Improving a Three-Helix Minibinder Against a Sigma Factor Sensor

The target is a protein from Bacteroidota annotated as a sensor of ECF-type sigma factor, and the sequence used here may be only one domain of it. ECF sigma factors are bacterial proteins that direct RNA polymerase to particular sets of genes.

Target sequence: MKKISSISIILFLFCLTIQAQTDKHEKIKALKIAFITQELNLSSADAEKFWPVYNNFEQRKHDLKRKEWDEIKNKMEHVDTMNNEDAKSLLEKMEFYRNEENRLETELIKKLGEQLQPNQIIKLKKAEHDFRTQMLKKYRGEKK

The site lies mostly on target helices. It is rich in positive charge, with Lys24, Lys29, Lys32, Lys65, Arg132 and Arg140 among its residues. Between these sit nonpolar and aromatic groups, including Ile28, Trp69, Met135, Leu136 and Tyr139. A few acids, such as Glu68 and Glu101, add local negative charge.

The binder is a 72-residue minibinder with three helices. Helix 1 faces the target's Lys24 to Lys32 stretch and Tyr139, helix 2 faces Glu68 and Trp69, and helix 3 runs along the stretch from His129 to Arg140.

Starting binder sequence: DDLEDDLYFIKYLLEQSDFPSYFYFFINRLMKMYKKVNNNGEEKEKVKEEIEEMLDELVDQMEQDFEQYDEQ

Structure prediction before any mutation:
Amino acid sequence: MKKISSISIILFLFCLTIQAQTDKHEKIKALKIAFITQELNLSSADAEKFWPVYNNFEQRKHDLKRKEWDEIKNKMEHVDTMNNEDAKSLLEKMEFYRNEENRLETELIKKLGEQLQPNQIIKLKKAEHDFRTQMLKKYRGEKK
Amino acid sequence: DDLEDDLYFIKYLLEQSDFPSYFYFFINRLMKMYKKVNNNGEEKEKVKEEIEEMLDELVDQMEQDFEQYDEQ
């Protein structure tokens, strides 16, 4: 008698439950990974080198956006009464974060250039744009 | 809750996409408003309708951002 024991069924159901709860934000990430993988047509070896670099920079970009929000949000609520010294400081912070985003993008492109051809990097940029467009169309179609 | 699902979908999309930072600021603000309403707000339905309208406007602006791709 082969026992798919109660323990095995419970572990399987538990794994499905964990997958379902993380699905809300892992689903979009998985769709992006699949979309970019298809658009770039990377070999397994190239994908093993690409994704650690790409994911690291995506995390750093998100962290930078979070820091910018934390430093700027409260000051933007008081724009109408802000004096010129505070406005100058805020403009300098906004410029700093804009420059840091540009540096991250330049660094990513340079790092990817060590393993990808320029036309593959352009395909990545197009894939990123096409992914966001496709997801927005899906959102609007499902909302109706 | 349909509104909650919509808010998370747009937030996750913004986290996985190359949209300008102010979209991320906007969705985080909407998420804060939603959490306050869900914690027993007296004007729950009116505030939820405001959040839905603001989310719809956010998505409209995200769709308009398509043209910035051509301006790089």

Every structure and every outcome below was computed, and nothing was measured in a laboratory. Each mutant was compared with the template, meaning the best design up to that point.

1. The first mutant carried two substitutions, S21D at the start of helix 2 and D56E in helix 3. Together they were expected to hurt, and the template was kept. Ser21 had hydrogen-bonded to the target's Glu68. Asp21 instead formed a salt bridge with the target's Lys65, but it also sat close to Glu68 and Glu101. Repulsion between these like charges may have outweighed the new bridge. Residue 56 kept its salt bridge to the target's Arg140 and exchanged a backbone hydrogen bond there for a hydrogen bond to Tyr139.

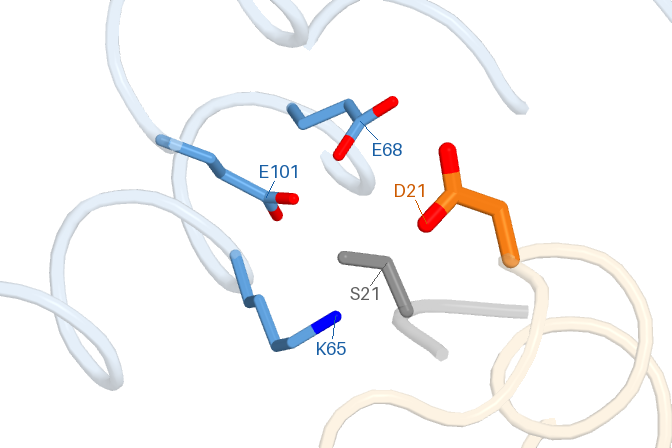
Close-up of S21D, with the old side chain in gray, the new one in orange and the target's Lys65, Glu68 and Glu101 in blue. These views use one predicted model apiece and draw its polar contacts as dashes; only those that persist from model to model count as bonds in the text.

2. The next mutant tested Y69F, near the end of helix 3. The predicted effect was close to nil, so the template did not change. Tyr69 had packed against the target's His129, and Phe69 did the same. The two side chains differ only by a hydroxyl, which apparently contributed little here.

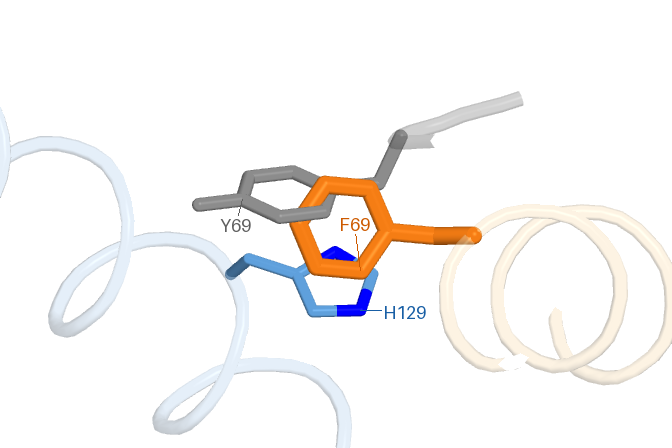
Close-up of Y69F beside the target's His129, with the old binder laid onto the new pose.

3. Y12F in helix 1 was then combined with M62S in helix 3. The predicted effect was negative, and the template stayed in place. Tyr12 had packed on the target's Lys24, His25 and Ile28, while Met62 had packed on Leu136. Neither replacement was placed reliably in the model, so the contacts cannot explain the result or show which substitution was responsible.

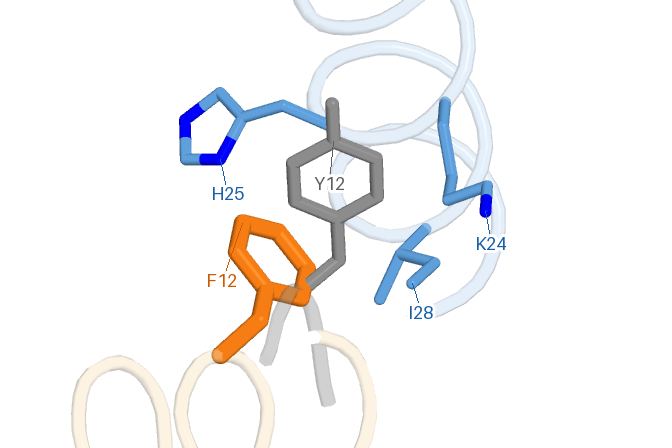
Close-up of Y12F near the target's Lys24, His25 and Ile28.

4. This mutant joined Q16V, at the end of helix 1, to D56E in helix 3. It was expected to help, and it became the new template. Gln16 had packed on the target's Ile28 and Lys29. Val16 packed on Lys32 and kept the backbone hydrogen bond to that residue. A nonpolar side chain may suit this packed spot better than a polar one. Glu56 held its salt bridge to Arg140 but lost the backbone hydrogen bond. D56E had also been present in the first, weaker mutant, so it does not guarantee a gain, and the pair does not show how much either substitution contributed.

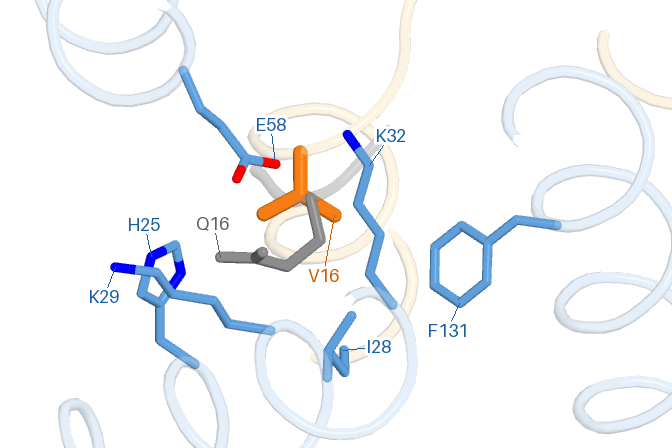
Close-up of Q16V with the target's His25, Ile28, Lys29, Lys32, Glu58 and Phe131.

5. F9Y in helix 1 and Y24H in helix 2 came next. No real change was predicted, and the template was retained. Tyr9 kept the packing on the target's Met135 and Tyr139, added Ile28, and its side chain hydrogen-bonded to the backbone of Met135. His24 gained a hydrogen bond to Lys65 but gave up packing on Trp69. Elsewhere, the binder's Leu14 and Ser17 lost backbone hydrogen bonds to Lys65. These gains and losses may roughly have cancelled.

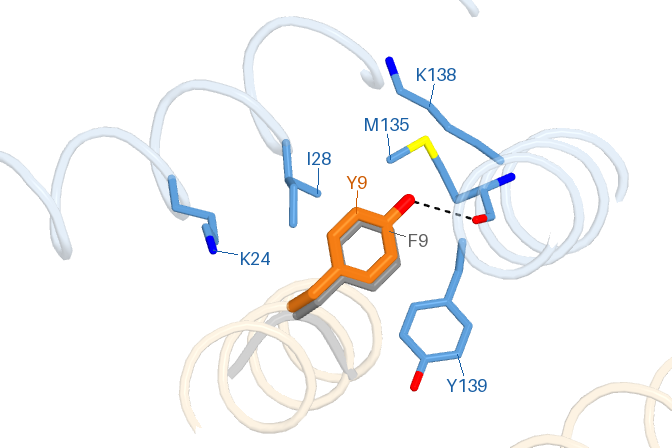
Close-up of F9Y with the target's Lys24, Ile28, Met135, Lys138 and Tyr139.

6. Here L13P, within helix 1, was paired with F19Y in the loop that follows. The mutant was expected to hurt badly, and the template stood. Leu13 had packed on the target's Met135 and Leu136, and Phe19 on Arg132. The model gave no dependable position for either new side chain. Proline cannot supply the usual backbone hydrogen bond within a helix, so a disturbed helix 1 is a plausible cause, although F19Y was not tested separately.

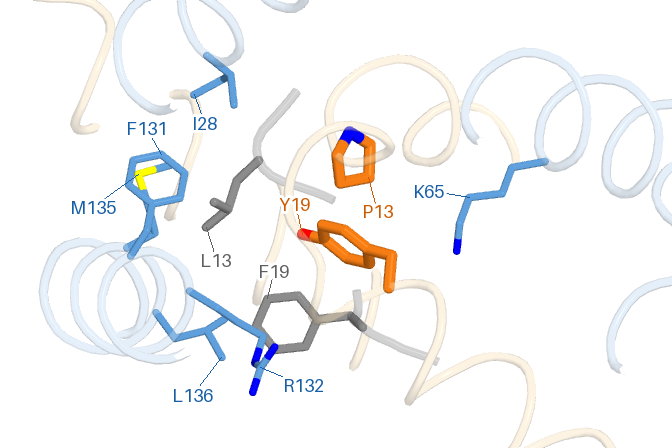
Close-up of L13P and F19Y with the target's Ile28, Lys65, Phe131, Arg132, Met135 and Leu136.

7. Position 69 was revisited with Y69W. Again the mutant was predicted to perform about as well as the template, which was not replaced. In this template Tyr69 made no lasting contact with the target, whereas Trp69 packed on the target's His129. Other contacts shifted both ways: the binder's Phe66 gained packing on Arg132, while its Glu63 lost packing on Leu136. The larger ring added a contact without a predicted benefit.

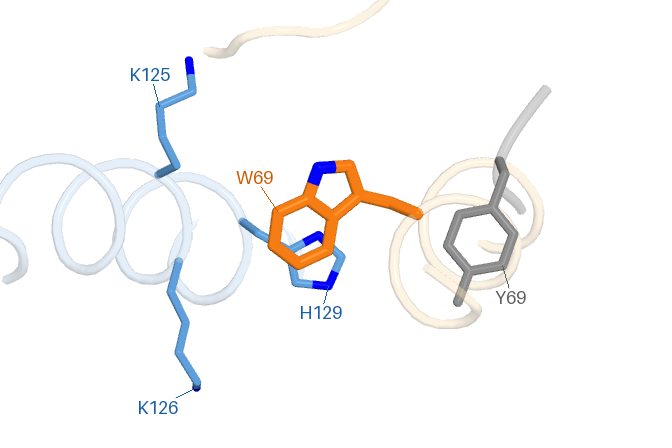
Close-up of Y69W with the target's Lys125, Lys126 and His129, the old binder laid onto the new pose.

8. F25A in helix 2 and L55P in helix 3 were introduced together. The predicted effect was strongly negative, leaving the template as it was. Phe25 had packed on the target's Glu68, Trp69 and Ile72, while Leu55 had only a marginal contact with Tyr139. The new arrangement was too uncertain to read contact by contact. Losing a large aromatic side chain could account for part of the damage, and a proline within a helix for another part, but the pair cannot separate them.

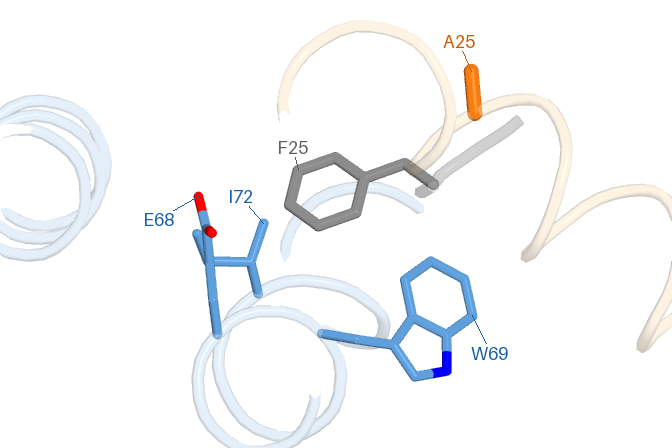
Close-up of F25A with the target's Glu68, Trp69 and Ile72, the mutant laid onto the earlier design's pose.

9. Two helix 2 substitutions followed, S21T and N28M. They were expected to help, and this mutant became the template. Thr21 kept the hydrogen bond to the target's Glu101 but not the one to Glu68. Met28 packed on the target's Trp69, as Asn28 had. A nonpolar methionine may be a better partner for that aromatic surface than a polar asparagine, though the separate effects are unknown.

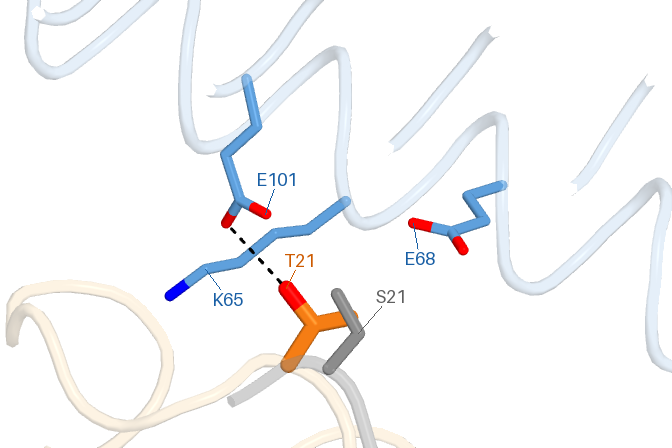
Close-up of S21T with the target's Lys65, Glu68 and Glu101.

10. E15L in helix 1 was tried with Q72Y at the binder's final residue. The prediction was a tie, so the template carried on. Glu15 had bonded to the target's His25 and formed a salt bridge with Arg66. Leu15 lost both, but packed on His62 and Lys65 and made a backbone hydrogen bond to Lys65. New nonpolar packing may have made up for the lost charge pairing. Residue 72 had no stable target contact before or after.

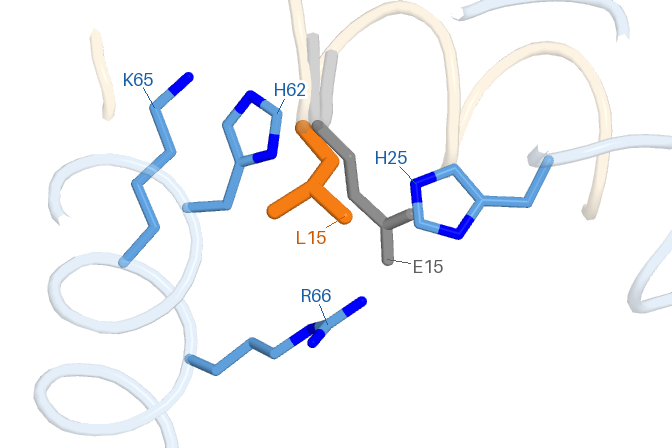
Close-up of E15L with the target's His25, His62, Lys65 and Arg66.

11. Two acids in helix 3 were replaced by aromatics, E56W and E63F. The mutant was expected to be far worse, and the template was kept. Both glutamates had formed salt bridges with the target's Arg140. Trp56 packed on Arg140 and Lys143, and Phe63 on Leu136, Lys137 and Arg140. This extra packing evidently did not compensate in the prediction, perhaps because two negative charges had vanished beside a positively charged patch.

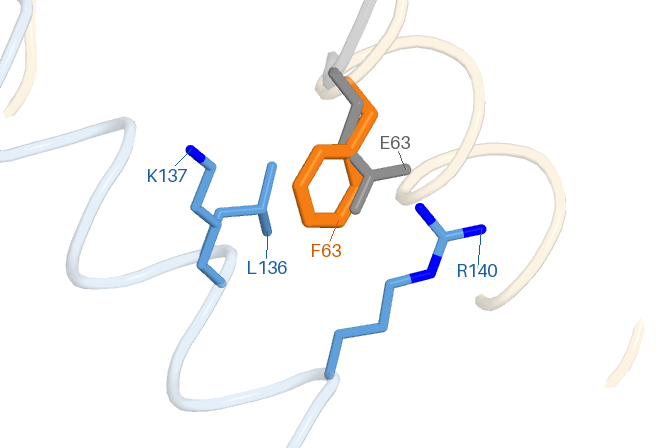
Close-up of E63F with the target's Leu136, Lys137 and Arg140.

12. E56Y was then tested alone. Its predicted effect was negative, and the template was unchanged. Glu56's salt bridge to the target's Arg140 disappeared, and Tyr56 made only fleeting contact with Tyr139, Arg140 and Lys143. The binder's Asp6 gained a hydrogen bond to Tyr139, but not enough to rescue the mutant. With a single substitution, the result points directly at position 56, where the missing charge is the likeliest reason.

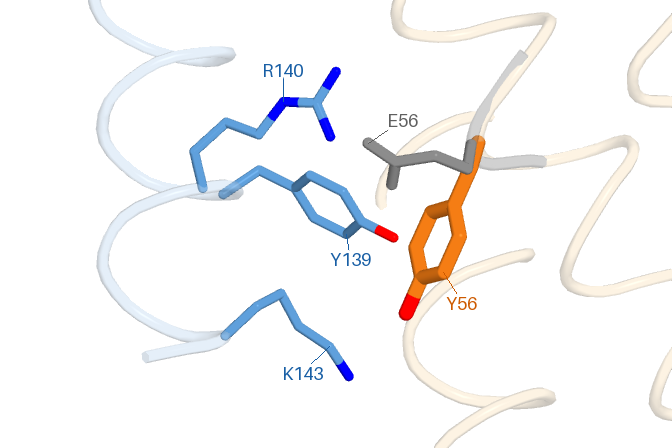
Close-up of E56Y with the target's Tyr139, Arg140 and Lys143.

13. L55W, also in helix 3, was another single substitution. It was expected to hurt severely, and the template remained. Leu55 had touched the target's Tyr139 only lightly, and Trp55 could not be placed with confidence. The contacts therefore do not explain so large a loss. Tryptophan is much bulkier than leucine, and the position may not have room for it.

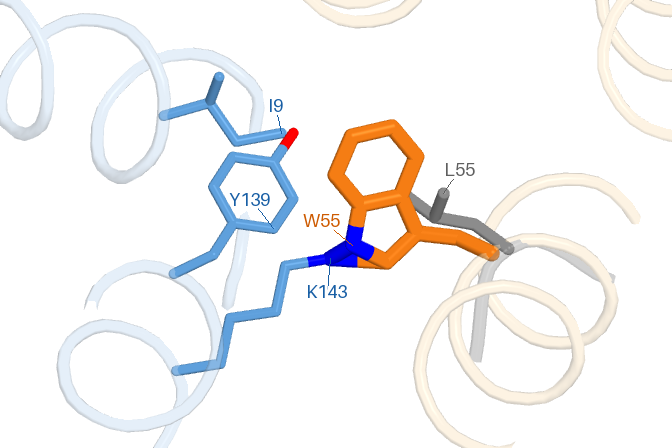
Close-up of L55W with the target's Ile9, Tyr139 and Lys143.

14. D65E and Q68L changed two more helix 3 positions. Together they were predicted to weaken the design, so the template was not updated. Asp65 had formed a salt bridge with the target's Arg132, which the longer Glu65 did not keep despite having the same charge. Residue 68 had no lasting target contact in either form. The lost bridge is a reasonable suspect, but the effect of Q68L was not isolated.

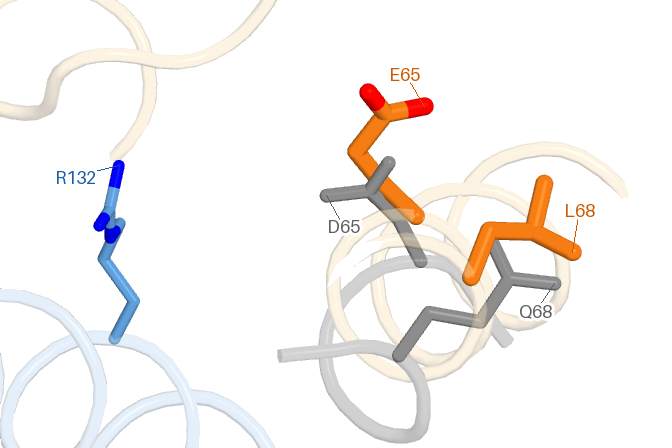
Close-up of D65E and Q68L with the target's Arg132.

15. Y12A in helix 1 was combined with S17T in the loop after it. The predicted effect was positive, and the mutant became the new template. Ala12 still packed on the target's Lys24 and His25 but no longer on Ile28, which the binder's Phe9 and Leu13 now reached. A smaller residue 12 may have let these neighbors settle closer. Thr17 lost a backbone hydrogen bond to Lys65 and packed on Phe131 as well as Arg132. The pair leaves the credit shared.

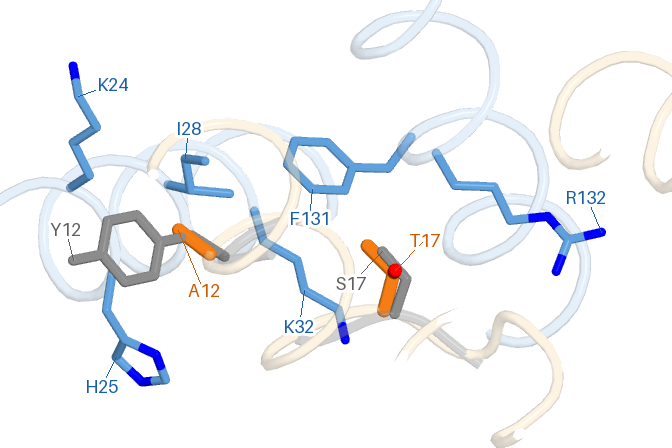
Close-up of Y12A and S17T with the target's Lys24, His25, Ile28, Lys32, Phe131 and Arg132.

16. F66L, in helix 3, was made by itself. It was expected to help, and it became the template. Phe66 had packed on the target's Thr133 and Leu136. Leu66 packed on His129, Arg132 and Thr133, and its backbone hydrogen-bonded to His129. The smaller side chain may fit this surface more closely. The contacts tell only part of the story, since salt bridges from the binder's Asp5, Asp18 and Asp65 were lost at the same time.

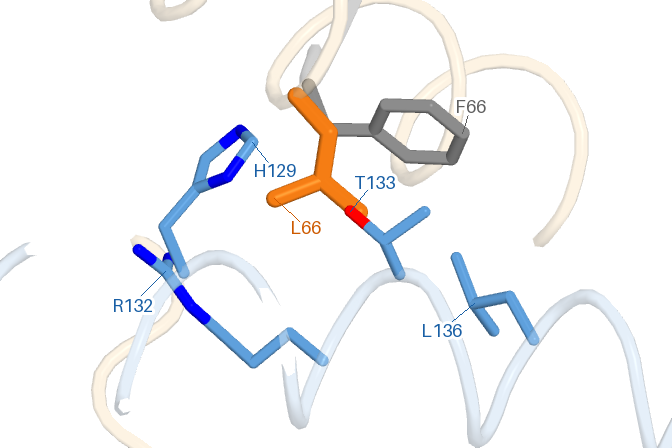
Close-up of F66L with the target's His129, Arg132, Thr133 and Leu136.

17. V59T and D65E, both in helix 3, formed the next mutant. It was predicted to be level with the template, which stayed. Val59 had packed on the target's Tyr139 and Arg140. Thr59 packed on Leu136 and Tyr139 and made a backbone hydrogen bond to Arg140. Asp65 now had only a weak contact with Arg132, so little was left for Glu65 to lose. Valine and threonine are similar in size, which may explain the small effect.

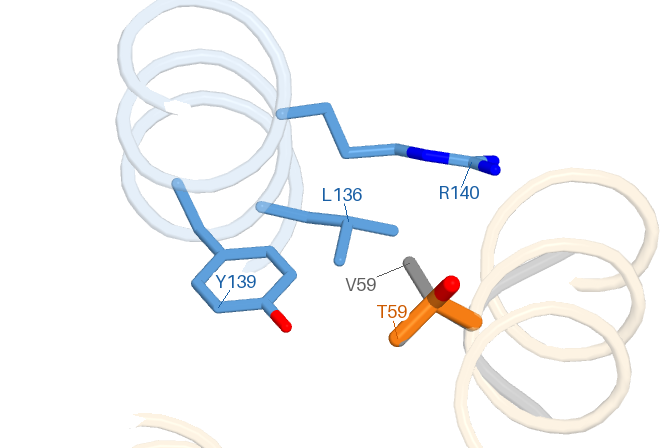
Close-up of V59T with the target's Leu136, Tyr139 and Arg140.

18. D6Y in helix 1 was paired with E56Y in helix 3. The mutant was expected to hurt, and the template was retained. Asp6 had packed on the target's Tyr139 and formed a salt bridge with Lys143. Tyr6 packed on both, and its side chain hydrogen-bonded to the backbone of Glu142. Tyr56 gained contacts with Lys143 but lost the salt bridge to Arg140. Removing two negative charges near these basic residues may have cost more than the new contacts returned.

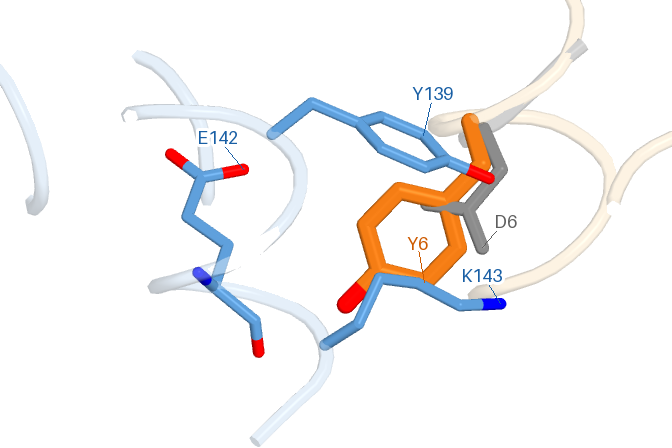
Close-up of D6Y with the target's Tyr139, Glu142 and Lys143.

19. L13Q in helix 1 and M28Q in helix 2 were made together. The predicted effect was strongly negative, and the template was left as it stood. Gln13 still packed on the target's Met135 and Leu136, and its side chain hydrogen-bonded to the backbone of Arg132, but it lost Ile28. Gln28 stayed against Trp69. The whole binder also shifted on the target, and Thr21 lost its hydrogen bond to Glu101. Putting polar groups at two nonpolar contact points may have loosened the fit.

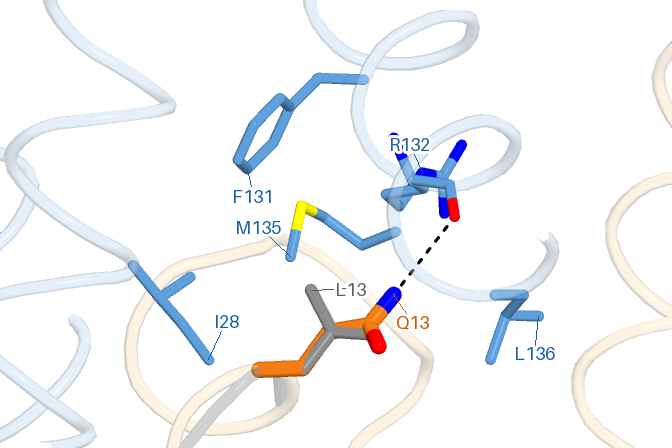
Close-up of L13Q with the target's Ile28, Phe131, Arg132, Met135 and Leu136.

The best design overall was the F66L mutant, which also carried Y12A, S17T, Q16V, S21T, N28M and D56E. It was predicted to be far better than the starting binder.

Final binder sequence: DDLEDDLYFIKALLEVTDFPTYFYFFIMRLMKMYKKVNNNGEEKEKVKEEIEEMLEELVDQMEQDLEQYDEQ

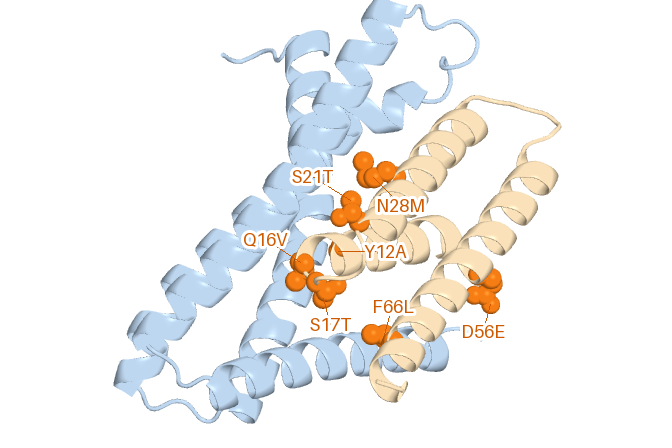
The whole final complex, with the target in pale blue, the binder in pale orange and the side chains that differ from the start shown as orange spheres.

What this target wants from a binder, as far as the predictions go, is a nonpolar core bordered by well-placed negative charge. In helix 1, the predictions favor leucine at position 13, against the target's Ile28, Met135 and Leu136. Both mutants that replaced it were far worse, though each carried a second substitution. Valine at 16 and alanine at 12 appeared in improved pairs. Position 9 accepted phenylalanine or tyrosine, and 15 accepted glutamate or leucine, without a clear difference in the pairs tested.

In helix 2, Phe25 and Met28 address the target's Trp69. The predictions favor keeping both nonpolar, with the caution that neither was tested alone. At 21, threonine was part of a gain, while aspartate, close to target acids, was part of a loss.

In helix 3, an acid at 56 is the clearest charge requirement, because tyrosine there was harmful on its own. Glu63 and Asp60 also pair with the target's Arg140, although 63 was tested only alongside 56 and 60 was never changed. Leucine at 66 is supported by a single substitution. Position 55 should not receive tryptophan, and 69 appears to tolerate any of the three large aromatics.

The predictions advise against trading acids for aromatics near Arg140 and Lys143, adding negative charge near Glu68 and Glu101, placing proline within a helix, and putting polar side chains in the nonpolar core. A new contact was not by itself a sign of improvement: several mutants gained packing or hydrogen bonds and were still predicted to be no better, or worse.